The target is a bacterial phosphoesterase. Its site for this 68-residue helical minibinder spans an acidic helix, the loop that follows it, and neighbouring strands and a turn that mix charged and hydrophobic side chains. All structures and effects on binding described here are computed, and are presumably sensible estimates rather than measurements.

Target sequence: MRIGVMSDTHGGLESWVEIINGVFFDVDLILHAGDIFYHGIRNPQPEGYDTLNLALSINNLKKPLVICKGNCDSEVDQVGVDIPIQSPYALCHFNGLNILLHHGHLLSDEEAVRLALHWNYGISISGHTHIAQLEQKENIVFLNPGSHSLPKGDGIPTVAIIETKGGKAMIDIIDYQQAKSLNHLVME

Starting binder, the initial baseline: MYTQEEIDRLAAEVVEAAERYIRTGKGLDEALEKYRRHREAAREDGERFPSPEAFQASRLAIKAALRR

A model of the two together, with the target as the first chain:
């Protein structure tokens, strides 16, 4: 199983379309950690900002998509989006892998860890910071895919891929423009 | 199962189709289908990521389509 992970799209339709047809071409499903449509007052509009066509693309997507709500997402978005935008988080189970999907604005790090330990989640996925992160502490992997449309830190626009094979999970932070792994972790 | 020569040939087909689309504005569906076939062959051979040439050609065609 191959899972696409992305976050903090902020209405960036151009990079969304590039990713869906590029590095996510062969994923089985997509997890989105929130801030889907609006750039917000603290950010510029990303290249190719187009909230209407982004909503249409989401509704026409042929792959399963799970979305959790970010701090820039609006109540009215659910009128235009056919799938639920879940809050304060989404709990996912795929191929024996338990995943906590949250944006990071409503759950403290401590609360996210408590939930992960309680439900035996192997992966905590967050967004919000626009900074890619991949690290394992004890039995929990912390994954932030970064932002593909408004990257911060080193400025590289990123997504992530989780691939399950042979009882292992391989996790990569991907430069979506190069289809190149920037960080790699194997959890068993 | 695909040989490396077959995977390389499929990658070259993506480049040719994508460049044709960028030049003429025709054949985007063909370029995307050739990218699909390349990716399927490479993944079946155990490659986790596409060849750089095929990927960049397909990406440039997609960008051209978005800006038309």

## Mutant 1: F49L, R59Y

The binder's loop residue Phe49 rests on target Ile174 and Ser181, while Arg59, in helix 3, forms a salt bridge with Glu18 and touches Gln177. Predicted binding is far weaker after these mutations, and the mutant cannot be placed reliably. A smaller loop side chain or a bulky ring at 59 could be responsible.

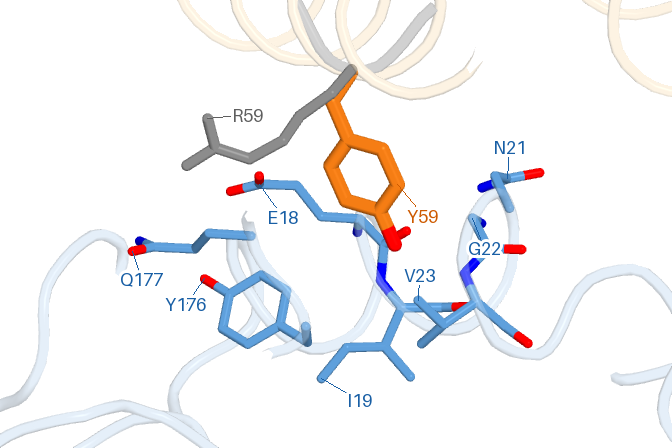
R59Y overlaid on the baseline pose near Glu18 and Gln177, with the old side chain gray, the new one orange and target residues blue. These views use one predicted model apiece and draw its polar contacts as dashes; some don't hold up in repeat predictions, and the text doesn't count them.

## Mutant 2: Y35K, R36H, R48A

Tyr35 and Arg36, in binder helix 2, lie against target Phe25. The loop's Arg48 pairs with target Glu163 and Asp172, touches Met170 and hydrogen-bonds to Arg2 through its backbone. Predicted affinity falls sharply, and no dependable pose emerges. Alanine cannot form those salt bridges, and the cover over Phe25 probably suffers too.

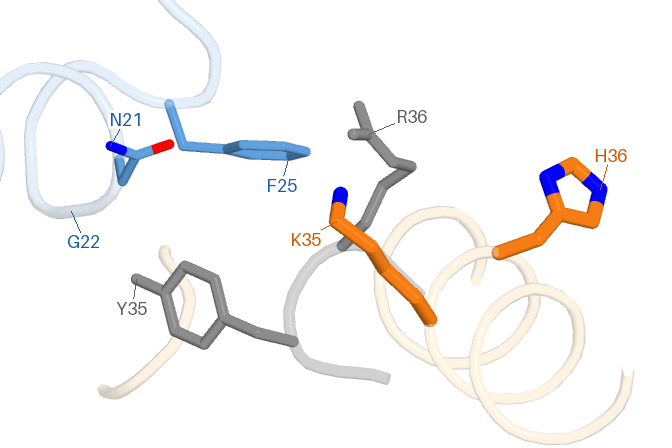
Y35K and R36H overlaid on the baseline pose beside target Phe25.

## Mutant 3: E19R, F55Y, I62R

Binder Glu19 has no lasting contact with the target. Phe55 sits among target Gly22, Val23, Gln177, Gln178 and Ala179, and Ile62 meets Glu18 and Asn21. This mutant is greatly inferior by the score, with its placement uncertain. Making two hydrophobic contacts more polar is a plausible cause.

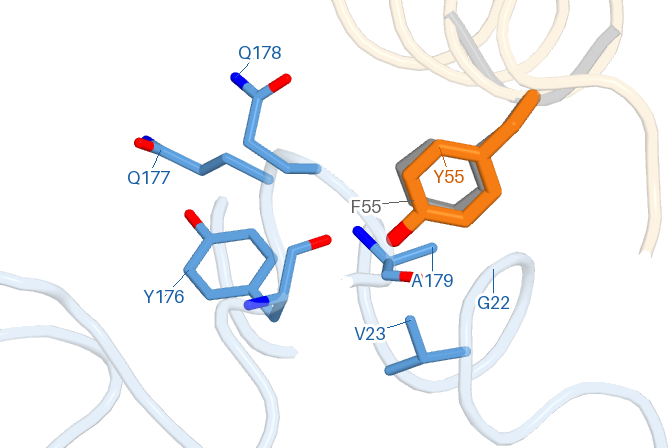
F55Y overlaid on the baseline pose among target Gly22, Val23 and Gln177 to Ala179.

## Mutant 4: L32F, S58Y

Neither Leu32 in helix 2 nor Ser58 in helix 3 consistently reaches the target. Predicted affinity rises, and both mutations enter the baseline. Phe32 now leans on target Asn21, whose backbone makes a hydrogen bond with Tyr58. The larger side chains appear to span a gap, though their contributions cannot be separated.

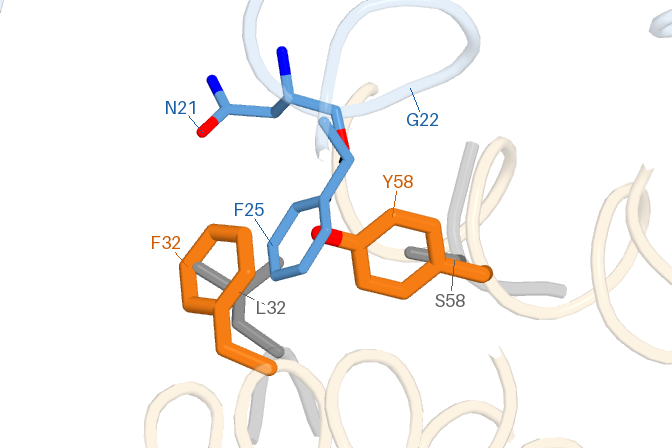
S58Y and L32F beside target Asn21, Gly22 and Phe25.

## Mutant 5: F32M, R48S, F49I

Binder Phe32 touches Asn21, Arg48 bridges Glu163 and Asp172, and Phe49 covers Asp172, Ile174 and Ser181 of the target. The result is expected to be a much weaker binder, and its position is unresolved. Losing both the charge and the ring probably loosens the loop's hold on the target strands.

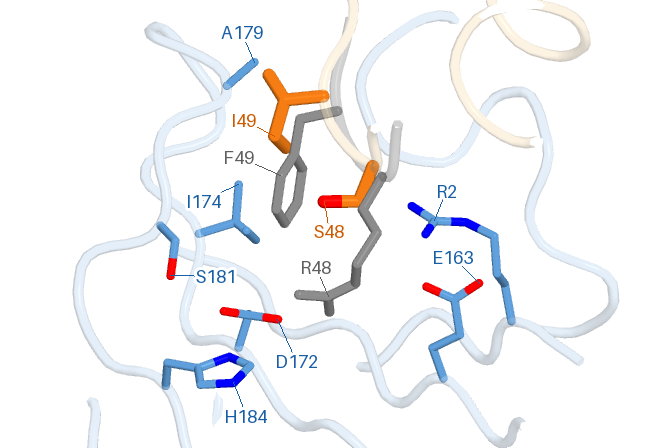
R48S and F49I near target Glu163, Asp172 and Ile174.

## Mutant 6: Y35W, R43M, R59S

Binder Tyr35 contacts target Phe25, Arg43 forms a salt bridge and a hydrogen bond with Asp26 while touching Arg2, and Arg59 pairs with Glu18. Predicted binding is weaker, and the binder docks differently. Trp35 hydrogen-bonds to Asp26, Met43 moves to Glu163 and Lys165, and Ser59 only grazes Val23 and Ala179. The lost contacts may have helped set the original orientation.

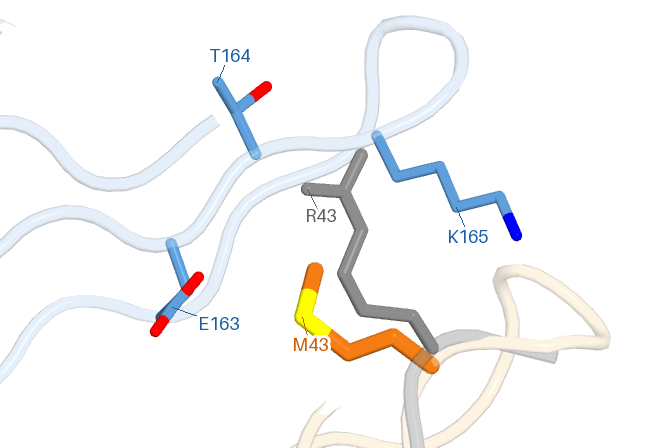
R43M near target Glu163, Thr164 and Lys165, with the old binder overlaid on the new pose.

## Mutant 7: A18G, F32S, I62F

The binder's Ala18, in helix 1, makes no regular target contact, whereas Phe32 and Ile62 both meet target Asn21, and Ile62 also Glu18. Together the mutations are predicted to be harmful. Ser32 merely brushes Phe25, Phe62 lies on Val17 and Asn21, and binder Arg43 and Leu66 lose contact with Arg2 and Glu14, respectively. Bulk may now be poorly distributed around Asn21, and glycine may destabilize helix 1.

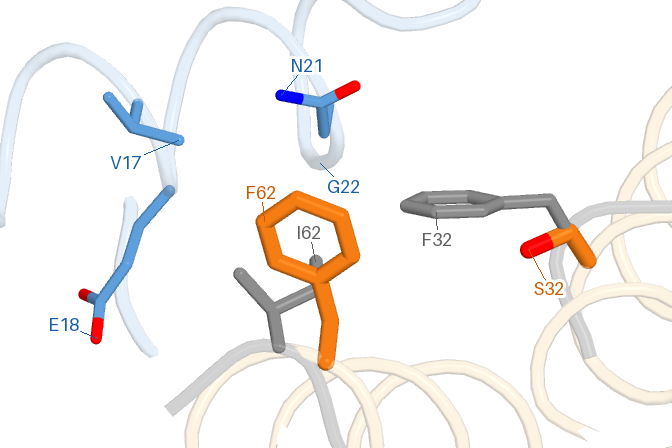
I62F and F32S near target Val17, Glu18 and Asn21.

## Mutant 8: Y35F, R39S, R48F

Binder Tyr35 rests on target Phe25, Arg39 pairs with Asp26, and Arg48 with Glu163 and Asp172. Predicted affinity falls. Phe35 and Ser39 both touch Phe25, and Phe48 lies against Arg2, Ile161 and Asp172. Binder Phe49 shifts toward Val23, Ile161 and Ala179, while Pro50 leaves Ala179. The new packing apparently fails to repay the lost salt bridges.

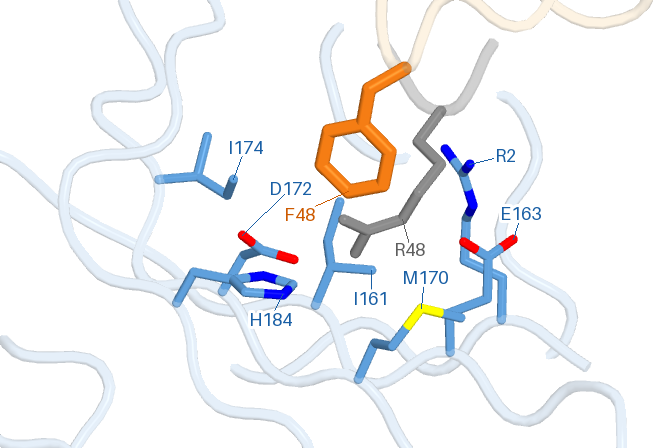
R48F among target Arg2, Ile161, Glu163 and Asp172.

## Mutant 9: Y35W, F49W, R59D

These mutations replace binder Tyr35 on Phe25, Phe49 on Ile174 and its neighbours, and Arg59 opposite Glu18. By the score the mutant is far inferior, and no trustworthy complex is obtained. Aspartate would face target Glu18 with the same charge, and either tryptophan may be too large for its site.

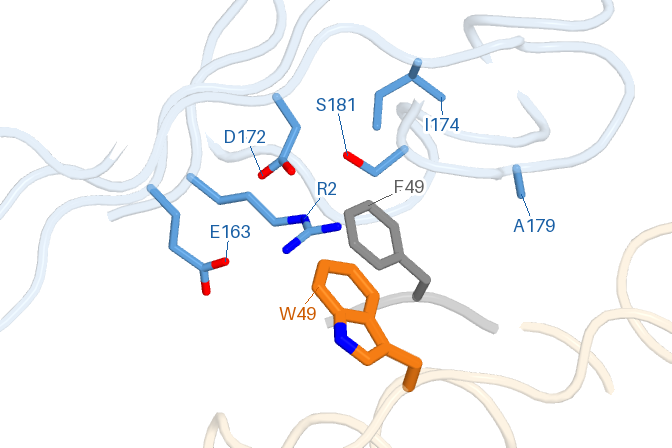
F49W overlaid on the baseline pose near target Asp172, Ile174 and Ser181.

## Mutant 10: A31L, D45N, R67K

Ala31 and Asp45 in helix 2 and Arg67 in helix 3 all lack persistent target contacts. The combination is predicted to be helpful and is carried into the baseline. The new residues also stay off the target, while binder Arg43 no longer touches Arg2, nor Ile62 Glu18. The contacts do not explain the gain.

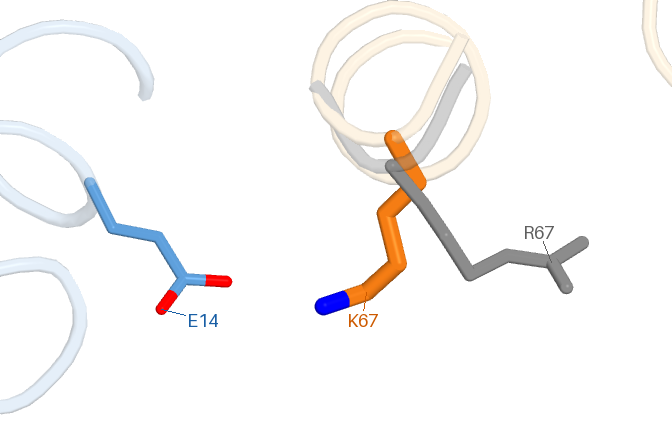
R67K with target Glu14.

## Mutant 11: F32Y, Y35H, R48A

Binder Phe32 now only skims target Asn21 and Phe25, Tyr35 lies on Phe25, and Arg48 holds Glu163 and Asp172. Predicted binding is much weaker, with no credible pose. Every mutant with a small residue at 48 has fared this way, which points to the arginine, although other mutations always accompany its loss.

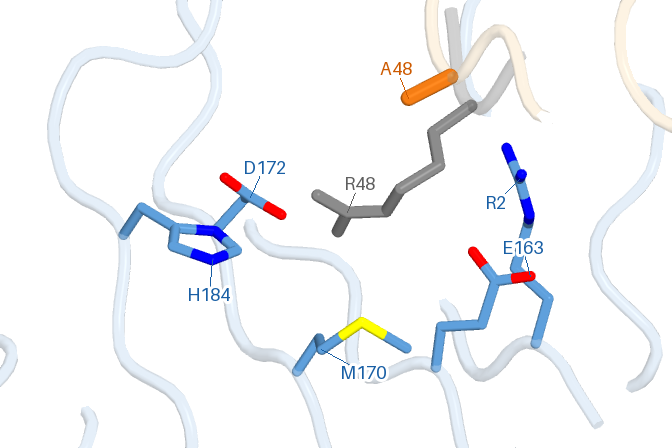
R48A near target Arg2, Glu163, Met170 and Asp172.

## Mutant 12: R43M, F49Y, F55Y

Binder Arg43 bonds with target Asp26, Phe49 covers Asp172, Ile174 and Ser181, and Phe55 sits between Val23 and the turn around Gln177. This mutant is expected to be a weaker binder. Tyr49 gains a hydrogen bond to Asp172 and Tyr55 one to the Tyr176 backbone. However, Met43 touches Asp26 without bonding to it, and binder Arg48 loses its Arg2 hydrogen bond and Met170 contact. The added hydroxyls seem not to offset these losses.

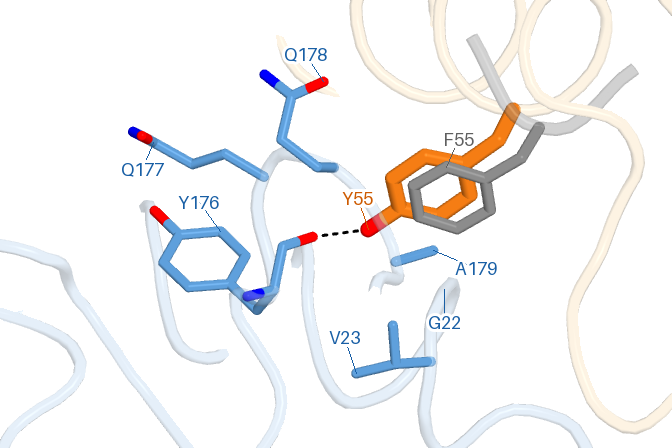
F55Y among target Gly22, Val23 and Tyr176 to Ala179.

## Mutant 13: Q56M, I62V, K63L

In helix 3, Gln56 hydrogen-bonds to the backbone of target Gln177, Ile62 touches Asn21, and Lys63 lies against Glu18. Predicted affinity drops. Met56 and Val62 make only slight contact, Leu63 stays on Glu18, and binder Arg43 regains Arg2. Looser packing at 62 and the loss of positive charge beside Glu18 are possible reasons.

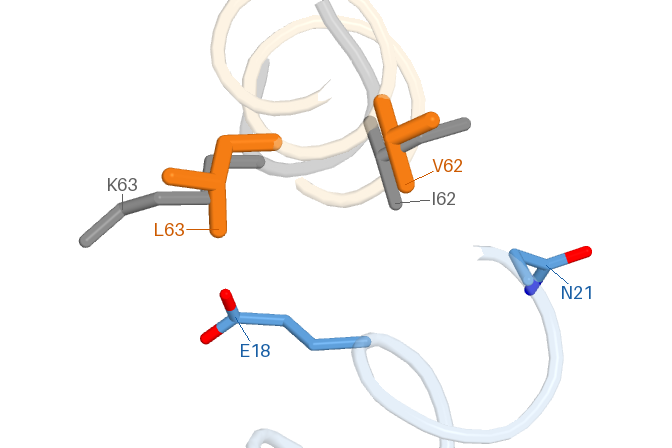
K63L and I62V beside target Glu18 and Asn21.

## Mutant 14: Q56K, R59E

Binder Gln56 bonds to the Gln177 backbone, and Arg59 touches the same target residue while pairing with Glu18. The mutations are predicted to be very harmful. Lys56 does not engage the target, Glu59 sits close to Glu18, and binder Tyr58 loses its packing against Asn21. Repulsion between the glutamates is the likely problem, consistent with the R59D mutant.

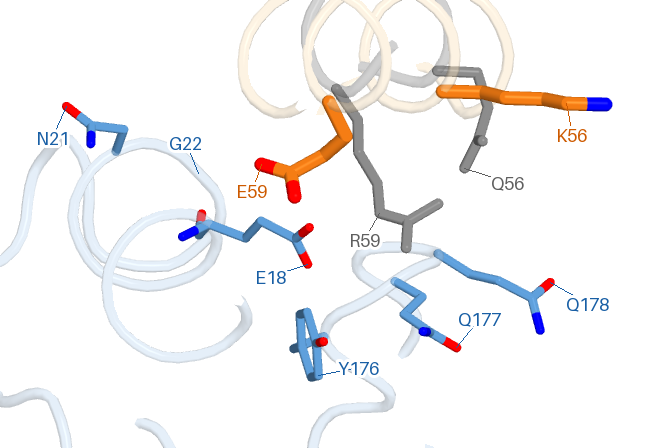
R59E and Q56K near target Glu18 and Gln177.

## Mutant 15: H38Y, Q56G, R59L

His38, in helix 2, has no stable target contact, while Gln56 and Arg59 again engage target Gln177, and Arg59 also Glu18. Predicted binding is stronger, so this mutant becomes the baseline. Tyr38 and Gly56 stay clear of the target, but Leu59 lies against Glu18 and Gln177. Binder Leu66 gains contact with Glu18 and Arg43 with Arg2, while Arg43, Phe49 and Tyr58 lose some packing elsewhere.

The old bonds at 56 and 59 therefore appear dispensable. Leucine may fill the space without the repulsion of an acid, the shortness of serine or the bulk of tyrosine, but no mutant isolates it.

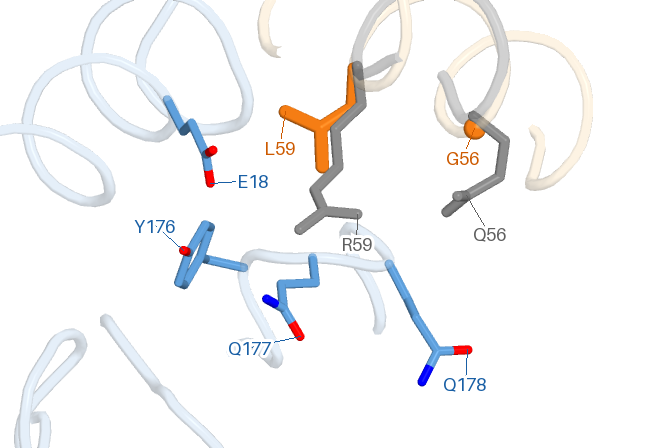
R59L and Q56G near target Glu18 and Gln177.

## The resulting design

Mutant 15 is the best design, carrying A31L, L32F, H38Y, D45N, Q56G, S58Y, R59L and R67K. It is far superior to the starting binder by the score, and its interface is predicted with confidence.

Final sequence: MYTQEEIDRLAAEVVEAAERYIRTGKGLDELFEKYRRYREAARENGERFPSPEAFGAYLLAIKAALKR

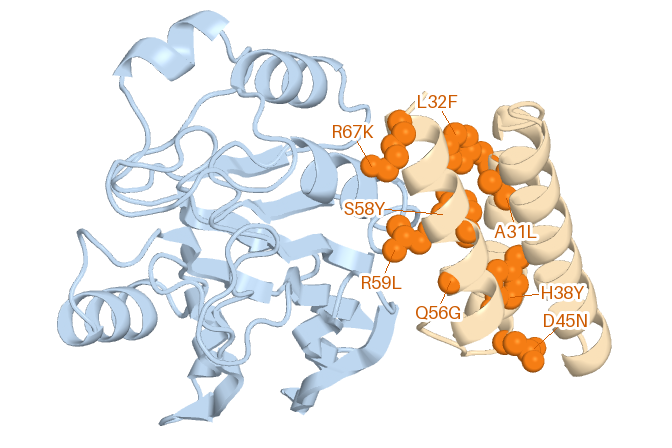
The whole final complex, with the target pale blue, the binder pale orange and side chains that differ from the start as orange spheres.

## What the target wants

The predictions favor arginines facing the target's acidic loop and strand residues: binder Arg39 and Arg43 at Asp26, Arg43 also at Glu163, and Arg48 at Glu163 and Asp172, despite the nearby positive charge of target Arg2. They favor phenylalanine at 49 over Ile174 and at 55 between Val23 and the Gln177 turn, with Pro50 on Ala179 and with Tyr35 and Arg36 covering Phe25.

Along the target helix, the favored arrangement has Tyr58 bonding to the Asn21 backbone, supported by a ring at 32, and mid-sized aliphatic residues at 59, 62 and 66 against Val17, Glu18 and Asn21. Lys63 supplies the salt bridge to Glu18, and position 56 needs no side chain in this setting.

The predictions disfavor an acid at 59, a small residue at 48, removal of the arginines at Asp26, and replacement of the rings at 35, 49 and 55, even where a substitute adds a hydrogen bond. Because every mutant combines several mutations, these preferences are inferred from recurring patterns and remain uncertain for any single position.